Nanobody design against a bacterial J domain-containing protein

The site on this J domain-containing protein, from Bacteria candidate phyla, is chemically mixed. Its helices place leucines, isoleucine and alanines among charged arginines and glutamates, with loop backbone alongside. A binder has to cover the nonpolar surface without stranding polar groups away from water. All structures and binding effects described here are computational estimates, and only experiments could confirm them.

Target sequence: MDHFEVFGLPRRLGIDAAELQRAFYELSRRSHPDFHQAAPPERQAEILEASARLNAAYRVLRDPIARVEYLVRLEEGRDTKEGATVKPKAPPELL

Starting nanobody: DVQLVESGGGLVQPGGSLRLSCAASESISRFFYMAWYRQGPGEQRELVAVIYTGDITDYADSVKGRFTISRDNAKNMVYLLMSNLRPEDTAVYYCNRGLGSPWGQGTQVTVSS

The two are predicted to dock like this:
């Protein structure tokens, strides 16, 4: 699941920053581990993972430069279908 | 694009129950979250309930203990079971899966004696 999929966004650079921020705050309140401390340990681990995934996606997508770098990485991974862990080959001259 | 279609709304008396349905055009098991929102007359749309991957759920304070969100991955359905309904629950209810998804028509819930 990539960062765009976390927010249900298409893989595009155009993102409404205010909408993204609002969605992040609404979702992060709901998934915050402090509100699920009574849950069984396995459930708490799932909540923590969901919260971490949400935070990671927001950090990348909120920053236009990080967003571009991330999208380039995703498109390179698609071109190299067999390699799930494809490291970037191109130096920064790509940009 | 994922298409989401809401249904199951209607007129109900206070204290009554309804189950809303949200039919998805794609496998919902791949979504990070799905949520129900509502918009009352003259109000802003508000988040009511959310279900994340792993069936983690949460609710707005105004509906905790009365509403239950659930999903059926085999049927690509998300549900909102509403119990002990109050007049202030009157709204158009929408399901959604993220910022890139357009809002559907919604389904009207009216709680009136």
């Amino acid at each position: 699941m990539d960062h765009f999929e976390v927010f249900g966004l298409p893989r595009r650079l155009g993102i409404d920053a205010a909408e993204l921020q609002r969605a992040f705050y609404e979702l992060s309140r709901r998934s915050h581990p402090d509100f699920h401390q009574a849950a069984p340990p396995e459930r708490q681990a799932e909540i923590l993972e969901a919260s971490a995934r949400l935070n990671a996606a927001y950090r990348v997508l909120r920053d236009p430069i990080a967003r571009v770098e991330y999208l380039v990485r995703l498109e390179e991974g698609r071109d190299t279908k067999e390699g799930a862990t494809v490291k970037p080959k191109a130096p920064p001259e790509l940009l | 694009d994922v298409q989401l279609v809401e249904s199951g709304g209607g007129l109900v008396q206070p204290g009554g129950s309804l189950r809303l349905s949200c039919a998805a055009s794609e496998s919902i098991s791949r979504f990070f979250y799905m949520a129900w929102y509502r918009q009352g007359p003259g109000e802003q749309r508000e988040l009511v309930a959310v279900i994340y991957t792993g069936d983690i759920t949460d609710y707005a304070d105004s509906v905790k203990g009365r509403f239950t969100i659930s999903r059926d991955n085999a049927k690509n359905m998300v549900y909102l079971l509403m119990s002990n309904l109050r007049p202030e629950d009157t709204a158009v209810y929408y399901c959604n899966r993220g910022l890139g998804s357009p809002w559907g028509q919604g389904t009207q819930v009216t709680v009136s004696s």

Numbering runs sequentially along each chain and follows no antibody scheme. Every mutation is in the binder, and each step is made on and compared with the template, the best design so far.

In step 1, F31->G with Y59->T gives a poorer predicted binder. F31, in CDR1, only grazes target M1, and Y59, in CDR2, only grazes target R30. With both rings gone, the variant has no reliable modelled placement. The rings may support their loops, but their effects cannot be separated.

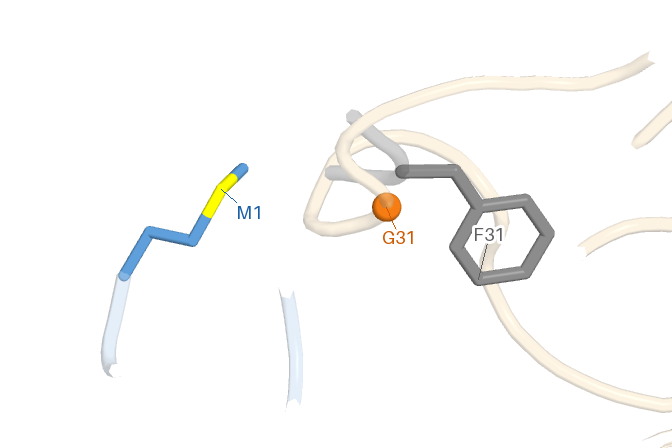
F31->G near target M1, with the old side chain in gray, the new one in orange and target residues in blue. These views use one predicted model apiece and draw its polar contacts as dashes; the description keeps to bonds found in a majority of the models.

Step 2, Y33->F, is expected to reduce affinity. This CDR1 tyrosine rests against target L27, a contact that phenylalanine should also be able to make. Yet the binding arrangement becomes uncertain, and the contacts do not explain why the hydroxyl matters.

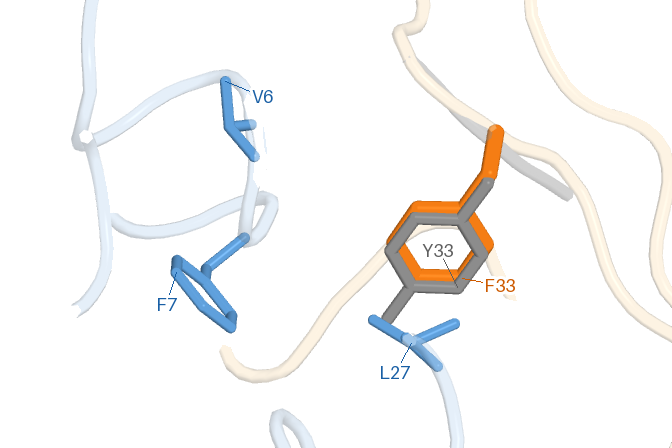
Y33->F with target V6, F7 and L27.

Step 3 combines D55->L and G98->R, and is predicted to be harmful. D55, in CDR2, lies at the edge of target R43, while G98, in CDR3, brushes target F7 and G8. No dependable complex emerges. Losing an acid near an arginine could contribute, as could adding bulk beside the target loop.

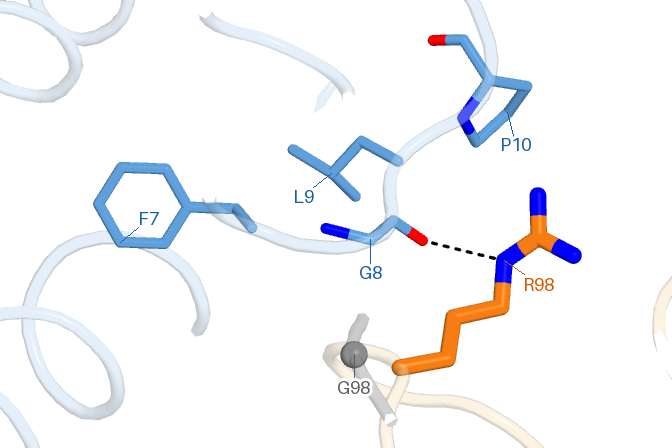
G98->R with target F7, G8, L9 and P10.

S101->G, in step 4, yields a poorer predicted binder. The CDR3 serine makes only marginal contact with target G8, but without it the binder's position is unresolved. A second consecutive glycine may leave the loop too flexible.

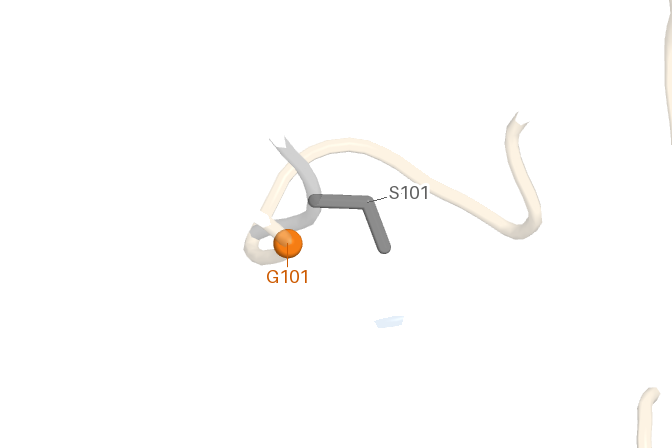
S101->G, with no target residue close enough to be drawn.

Step 5, I56->W, is expected to enhance affinity. The CDR2 isoleucine meets target E46 and I47. Tryptophan gives up E46, keeps I47 and reaches target R30, S31, R43 and A50, while binder Y52 loses contact with S31. The broad indole probably helps by bridging two helices and covering the nonpolar stems of the arginines. This variant becomes the template.

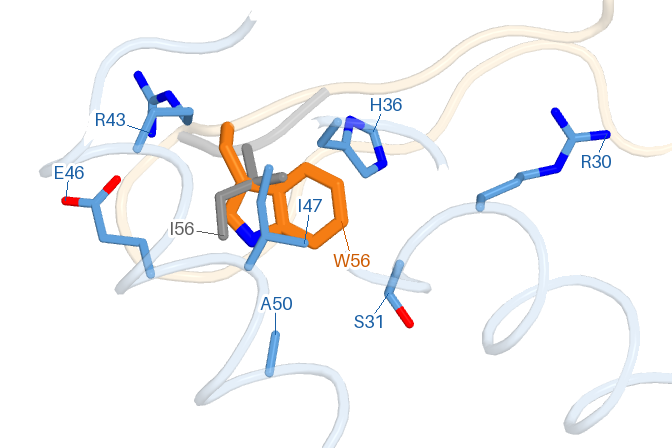
I56->W with target R30, S31, H36, R43, E46, I47 and A50.

In step 6, G98->N is predicted to be very harmful. The glycine's slight contact with target F7 and G8 gives way to a complex that cannot be modelled with confidence. Its neighbours, binder L99 and G100, form backbone hydrogen bonds to those same residues, so a side chain here may disturb a close pairing of the two chains.

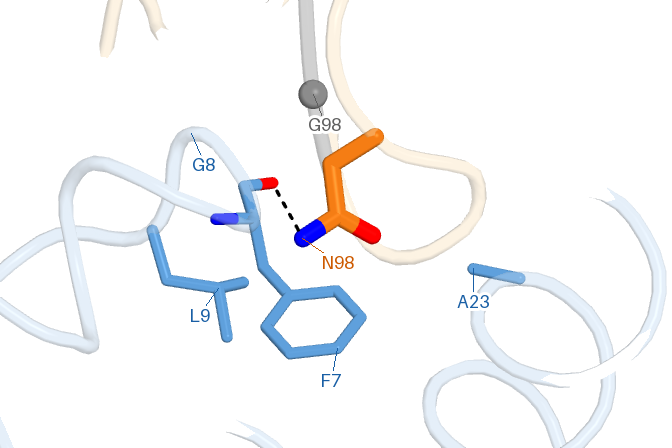
G98->N with target F7, G8, L9 and A23.

D58->S makes a better predicted binder in step 7. The CDR2 aspartate lies against target R30. Serine keeps that contact and adds a hydrogen bond to the R30 backbone. Binder V50 also settles against R30, although Y52 loses its nonpolar contact with target L27. A small neutral hydrogen-bonding group seems to fit better than an acid, even beside an arginine. S58 joins W56 in the template.

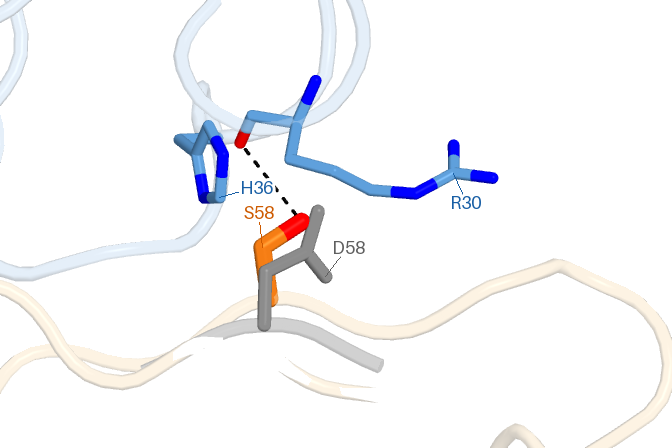
D58->S with target R30 and H36.

Step 8, T57->Y with G100->Y, is expected to reduce affinity sharply. T57, in CDR2, skims target H36, and G100, in CDR3, makes a backbone hydrogen bond with target G8. The double mutant finds no convincing placement. A ring at 100 could disrupt that bond, though the tyrosine at 57 may share responsibility.

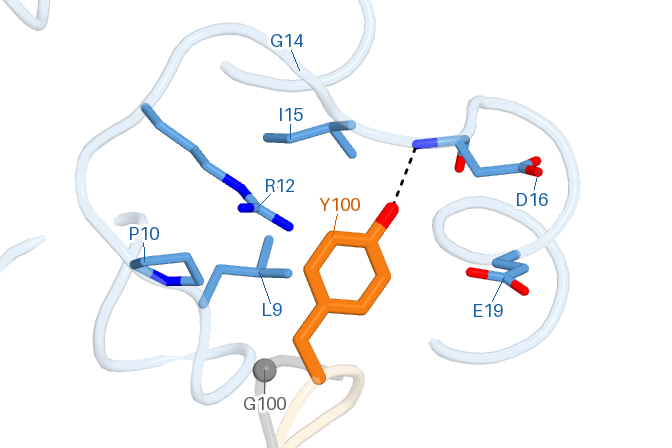
G100->Y with target L9, P10, R12, G14, I15, D16 and E19.

Step 9, the reversion W56->I, gives a poorer predicted binder. In the template, tryptophan spans target S31, H36, R43, I47 and A50, whereas isoleucine reaches only E46 and I47. Binder Y52 gains contact with target L27 and R30, but framework R45 loses its backbone hydrogen bond to target R22. The larger ring is therefore favored with either aspartate or serine at 58.

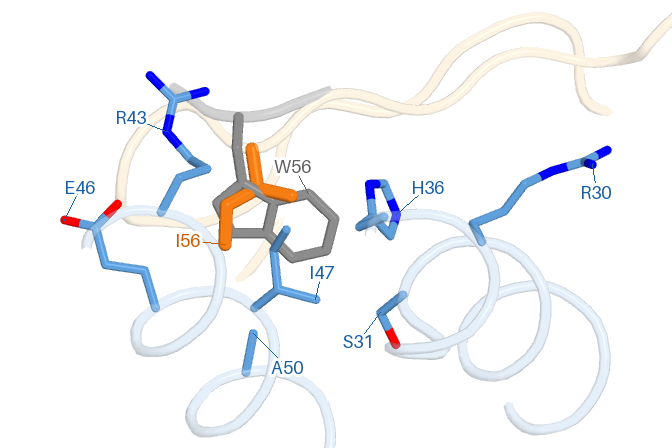
W56->I with target R30, S31, H36, R43, E46, I47 and A50.

Y52->R and L99->Q together, in step 10, are predicted to be very harmful. Y52, in CDR2, hydrogen bonds to the backbone of target L27. L99, in CDR3, pairs its backbone with target F7 and sets its side chain among target L9, E19, L20 and A23. The variant has no trustworthy binding arrangement. Both replacements put strongly polar groups against largely nonpolar surface, and either could be the cause.

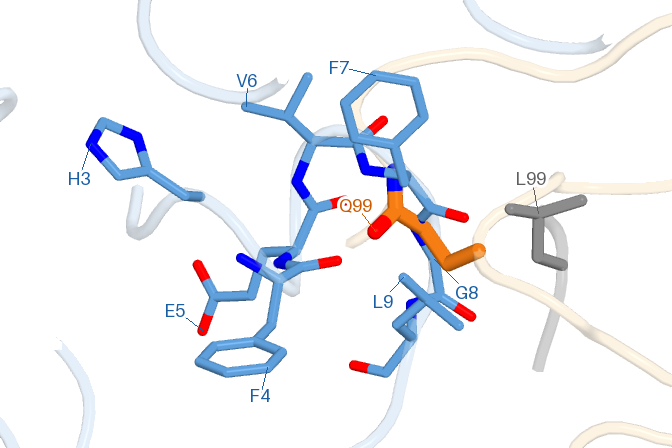
L99->Q with target H3 through L9, the variant laid onto the earlier design's pose.

Step 11, S58->H, produces a much poorer predicted binder. Histidine still touches target R30 but lacks serine's hydrogen bond to its backbone. Binder L47 and V50 lose R30 as well, and the bond from binder R45 to target R22 disappears. The ring is probably too large to let this face of the nanobody sit close.

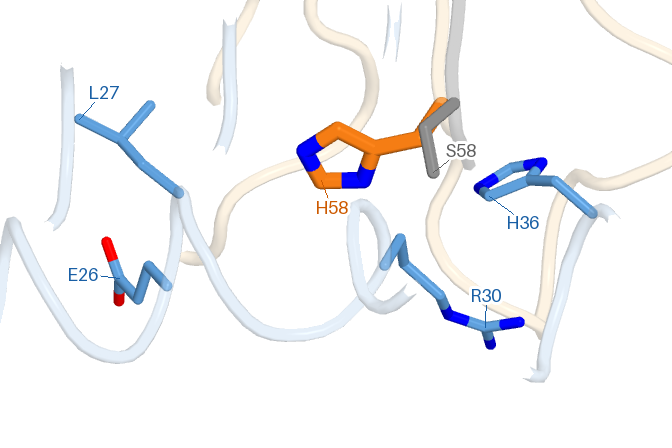
S58->H with target E26, L27, R30 and H36.

In step 12, R97->Y is expected to reduce affinity. The CDR3 arginine lightly contacts target G8 and L9, and tyrosine is just as peripheral at F7 and G8. Binder Y52 gains target L27 and binder L99 gains target F7. However, the hydrogen bonds from binder R45 and S58 are lost, along with V50's contact with target R30, suggesting a shift of the whole binder.

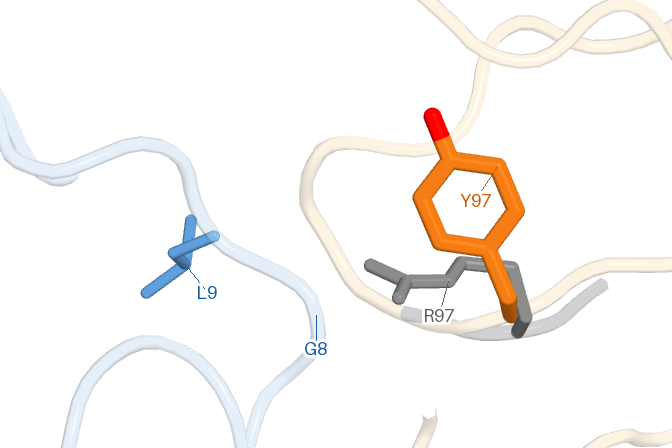
R97->Y with target G8 and L9.

G54->Y is predicted to be harmful in step 13. This CDR2 position keeps its backbone hydrogen bond to target R43, and tyrosine adds contact with target E46 and E49, including a hydrogen bond to E49. Binder Y52 also gains target L27. Meanwhile, binder V50 loses target R30 and S58 loses its bond to the R30 backbone. The new contacts at the rim apparently do not repay those losses nearer the centre.

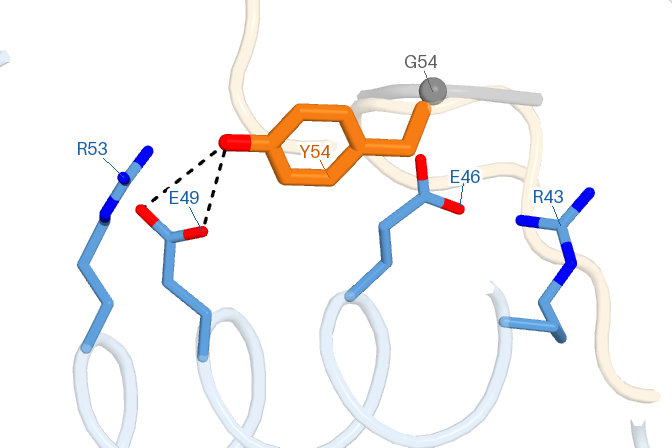
G54->Y with target R43, E46, E49 and R53.

Step 14, F32->M, is expected to reduce affinity greatly. The CDR1 phenylalanine sits among target M1, V6, A50 and R53. Methionine keeps the first three and trades R53 for target L54. So modest a change in contacts hardly explains the result, though a flat, rigid ring may fill this patch better than a flexible chain.

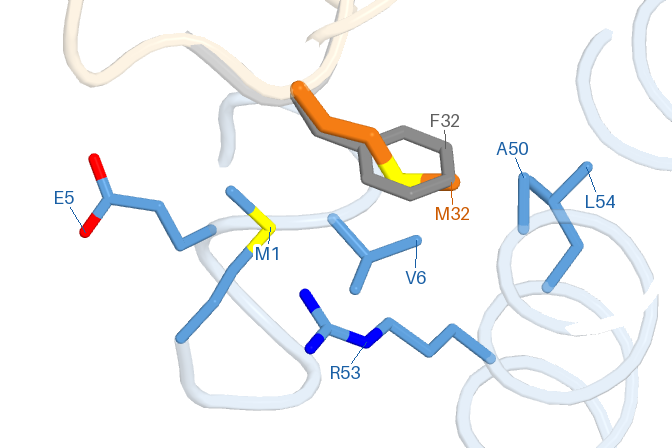
F32->M with target M1, E5, V6, A50, R53 and L54.

Step 15 pairs R30->L with G98->D and gives a much poorer predicted binder. The binder's own R30, in CDR1, only grazes target M1, and G98 lies beside target F7 and G8. The variant cannot be placed reliably. This agrees with the earlier replacements of G98, but the leucine's part is unknown.

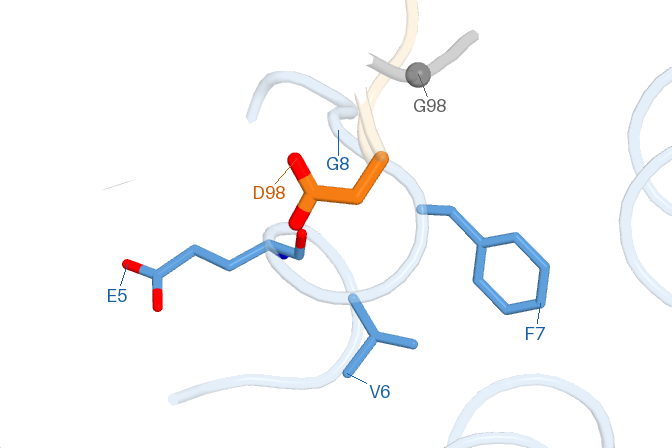
G98->D with target E5, V6, F7 and G8, the variant laid onto the earlier design's pose.

In step 16, M34->T with Y52->F is expected to enhance affinity greatly. Position 34, in CDR1, has no consistent target contact before or after. At 52, tyrosine's hydrogen bond to the target L27 backbone gives way to phenylalanine lying against L27 and R30, and binder F32 regains target L54. The ring may seat better without its hydroxyl, and threonine may adjust CDR1 from within, but neither is tested alone. Both enter the template.

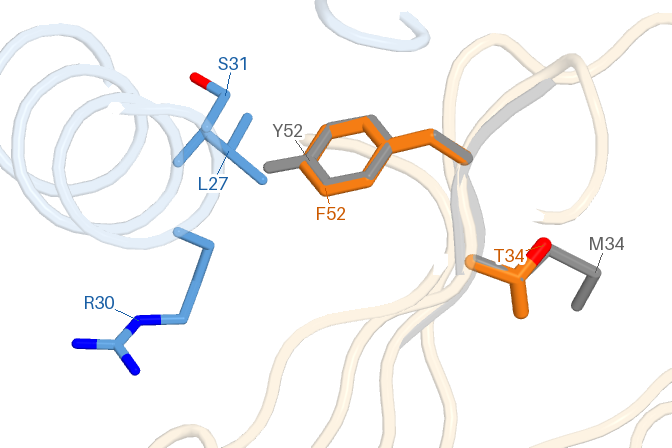
Y52->F and M34->T with target L27, R30 and S31.

Step 17, G98->L, is predicted to be very harmful. Glycine's light touch on target F7 and G8 is gone, and leucine makes no lasting contact in its place. The backbone bonds from binder L99 to F7 and G100 to G8 both break, as does that from binder R45 to target R22. Since asparagine and leucine each fare badly alone, the position probably needs glycine's small size or backbone freedom.

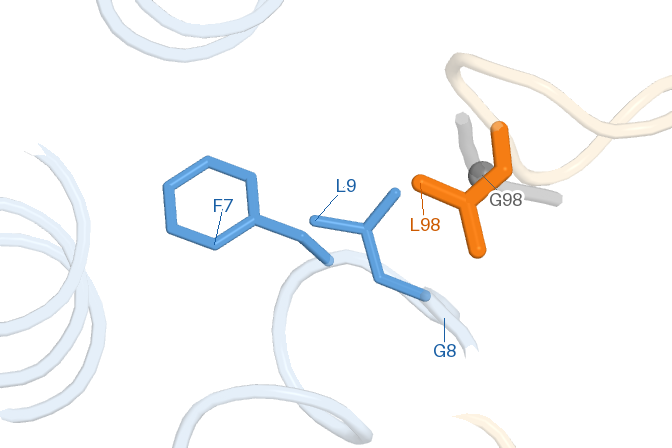
G98->L with target F7, G8 and L9.

The best design is the step 16 template, carrying M34->T, Y52->F, I56->W and D58->S. It is a much better predicted binder than the starting nanobody, and its interface is modelled with confidence.

Final nanobody: DVQLVESGGGLVQPGGSLRLSCAASESISRFFYTAWYRQGPGEQRELVAVIFTGDWTSYADSVKGRFTISRDNAKNMVYLLMSNLRPEDTAVYYCNRGLGSPWGQGTQVTVSS

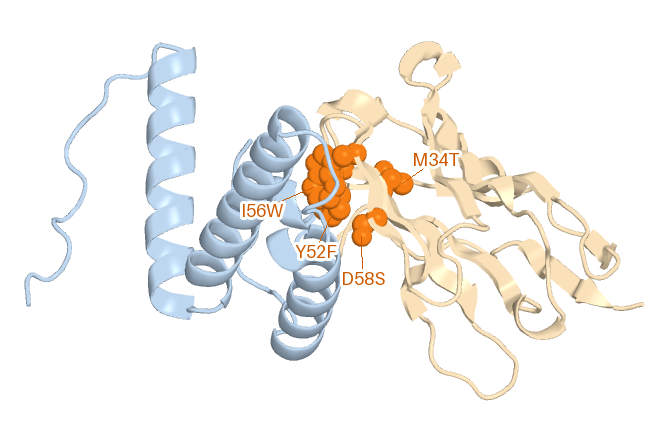
The final complex, with the target in pale blue, the binder in pale orange and side chains that differ from the start as orange spheres.

The predictions favor aromatic side chains against this target's helices. Binder F32 covers the patch around target M1, V6, A50 and L54, Y33 lies on L27, and W56 spans S31, H36, R43 and I47. F52, favored in combination with T34, meets target L27 and R30. Target R30 is a hub, with binder L47 and V50 against it and its backbone hydrogen bonded to binder Y59 and a small, neutral S58.

At the target's F7 and G8 loop, the predictions favor backbone pairing through binder L99 and G100, with glycine kept at 98 and the leucine nestled among target L9, L20 and A23. They also favor retaining binder Y33, G54, R97 and S101. The changes to avoid are a side chain at 98, bulk at 58, a smaller or more flexible substitute for the rings at 32 and 56, and added rim contacts that cost the hold on target R30.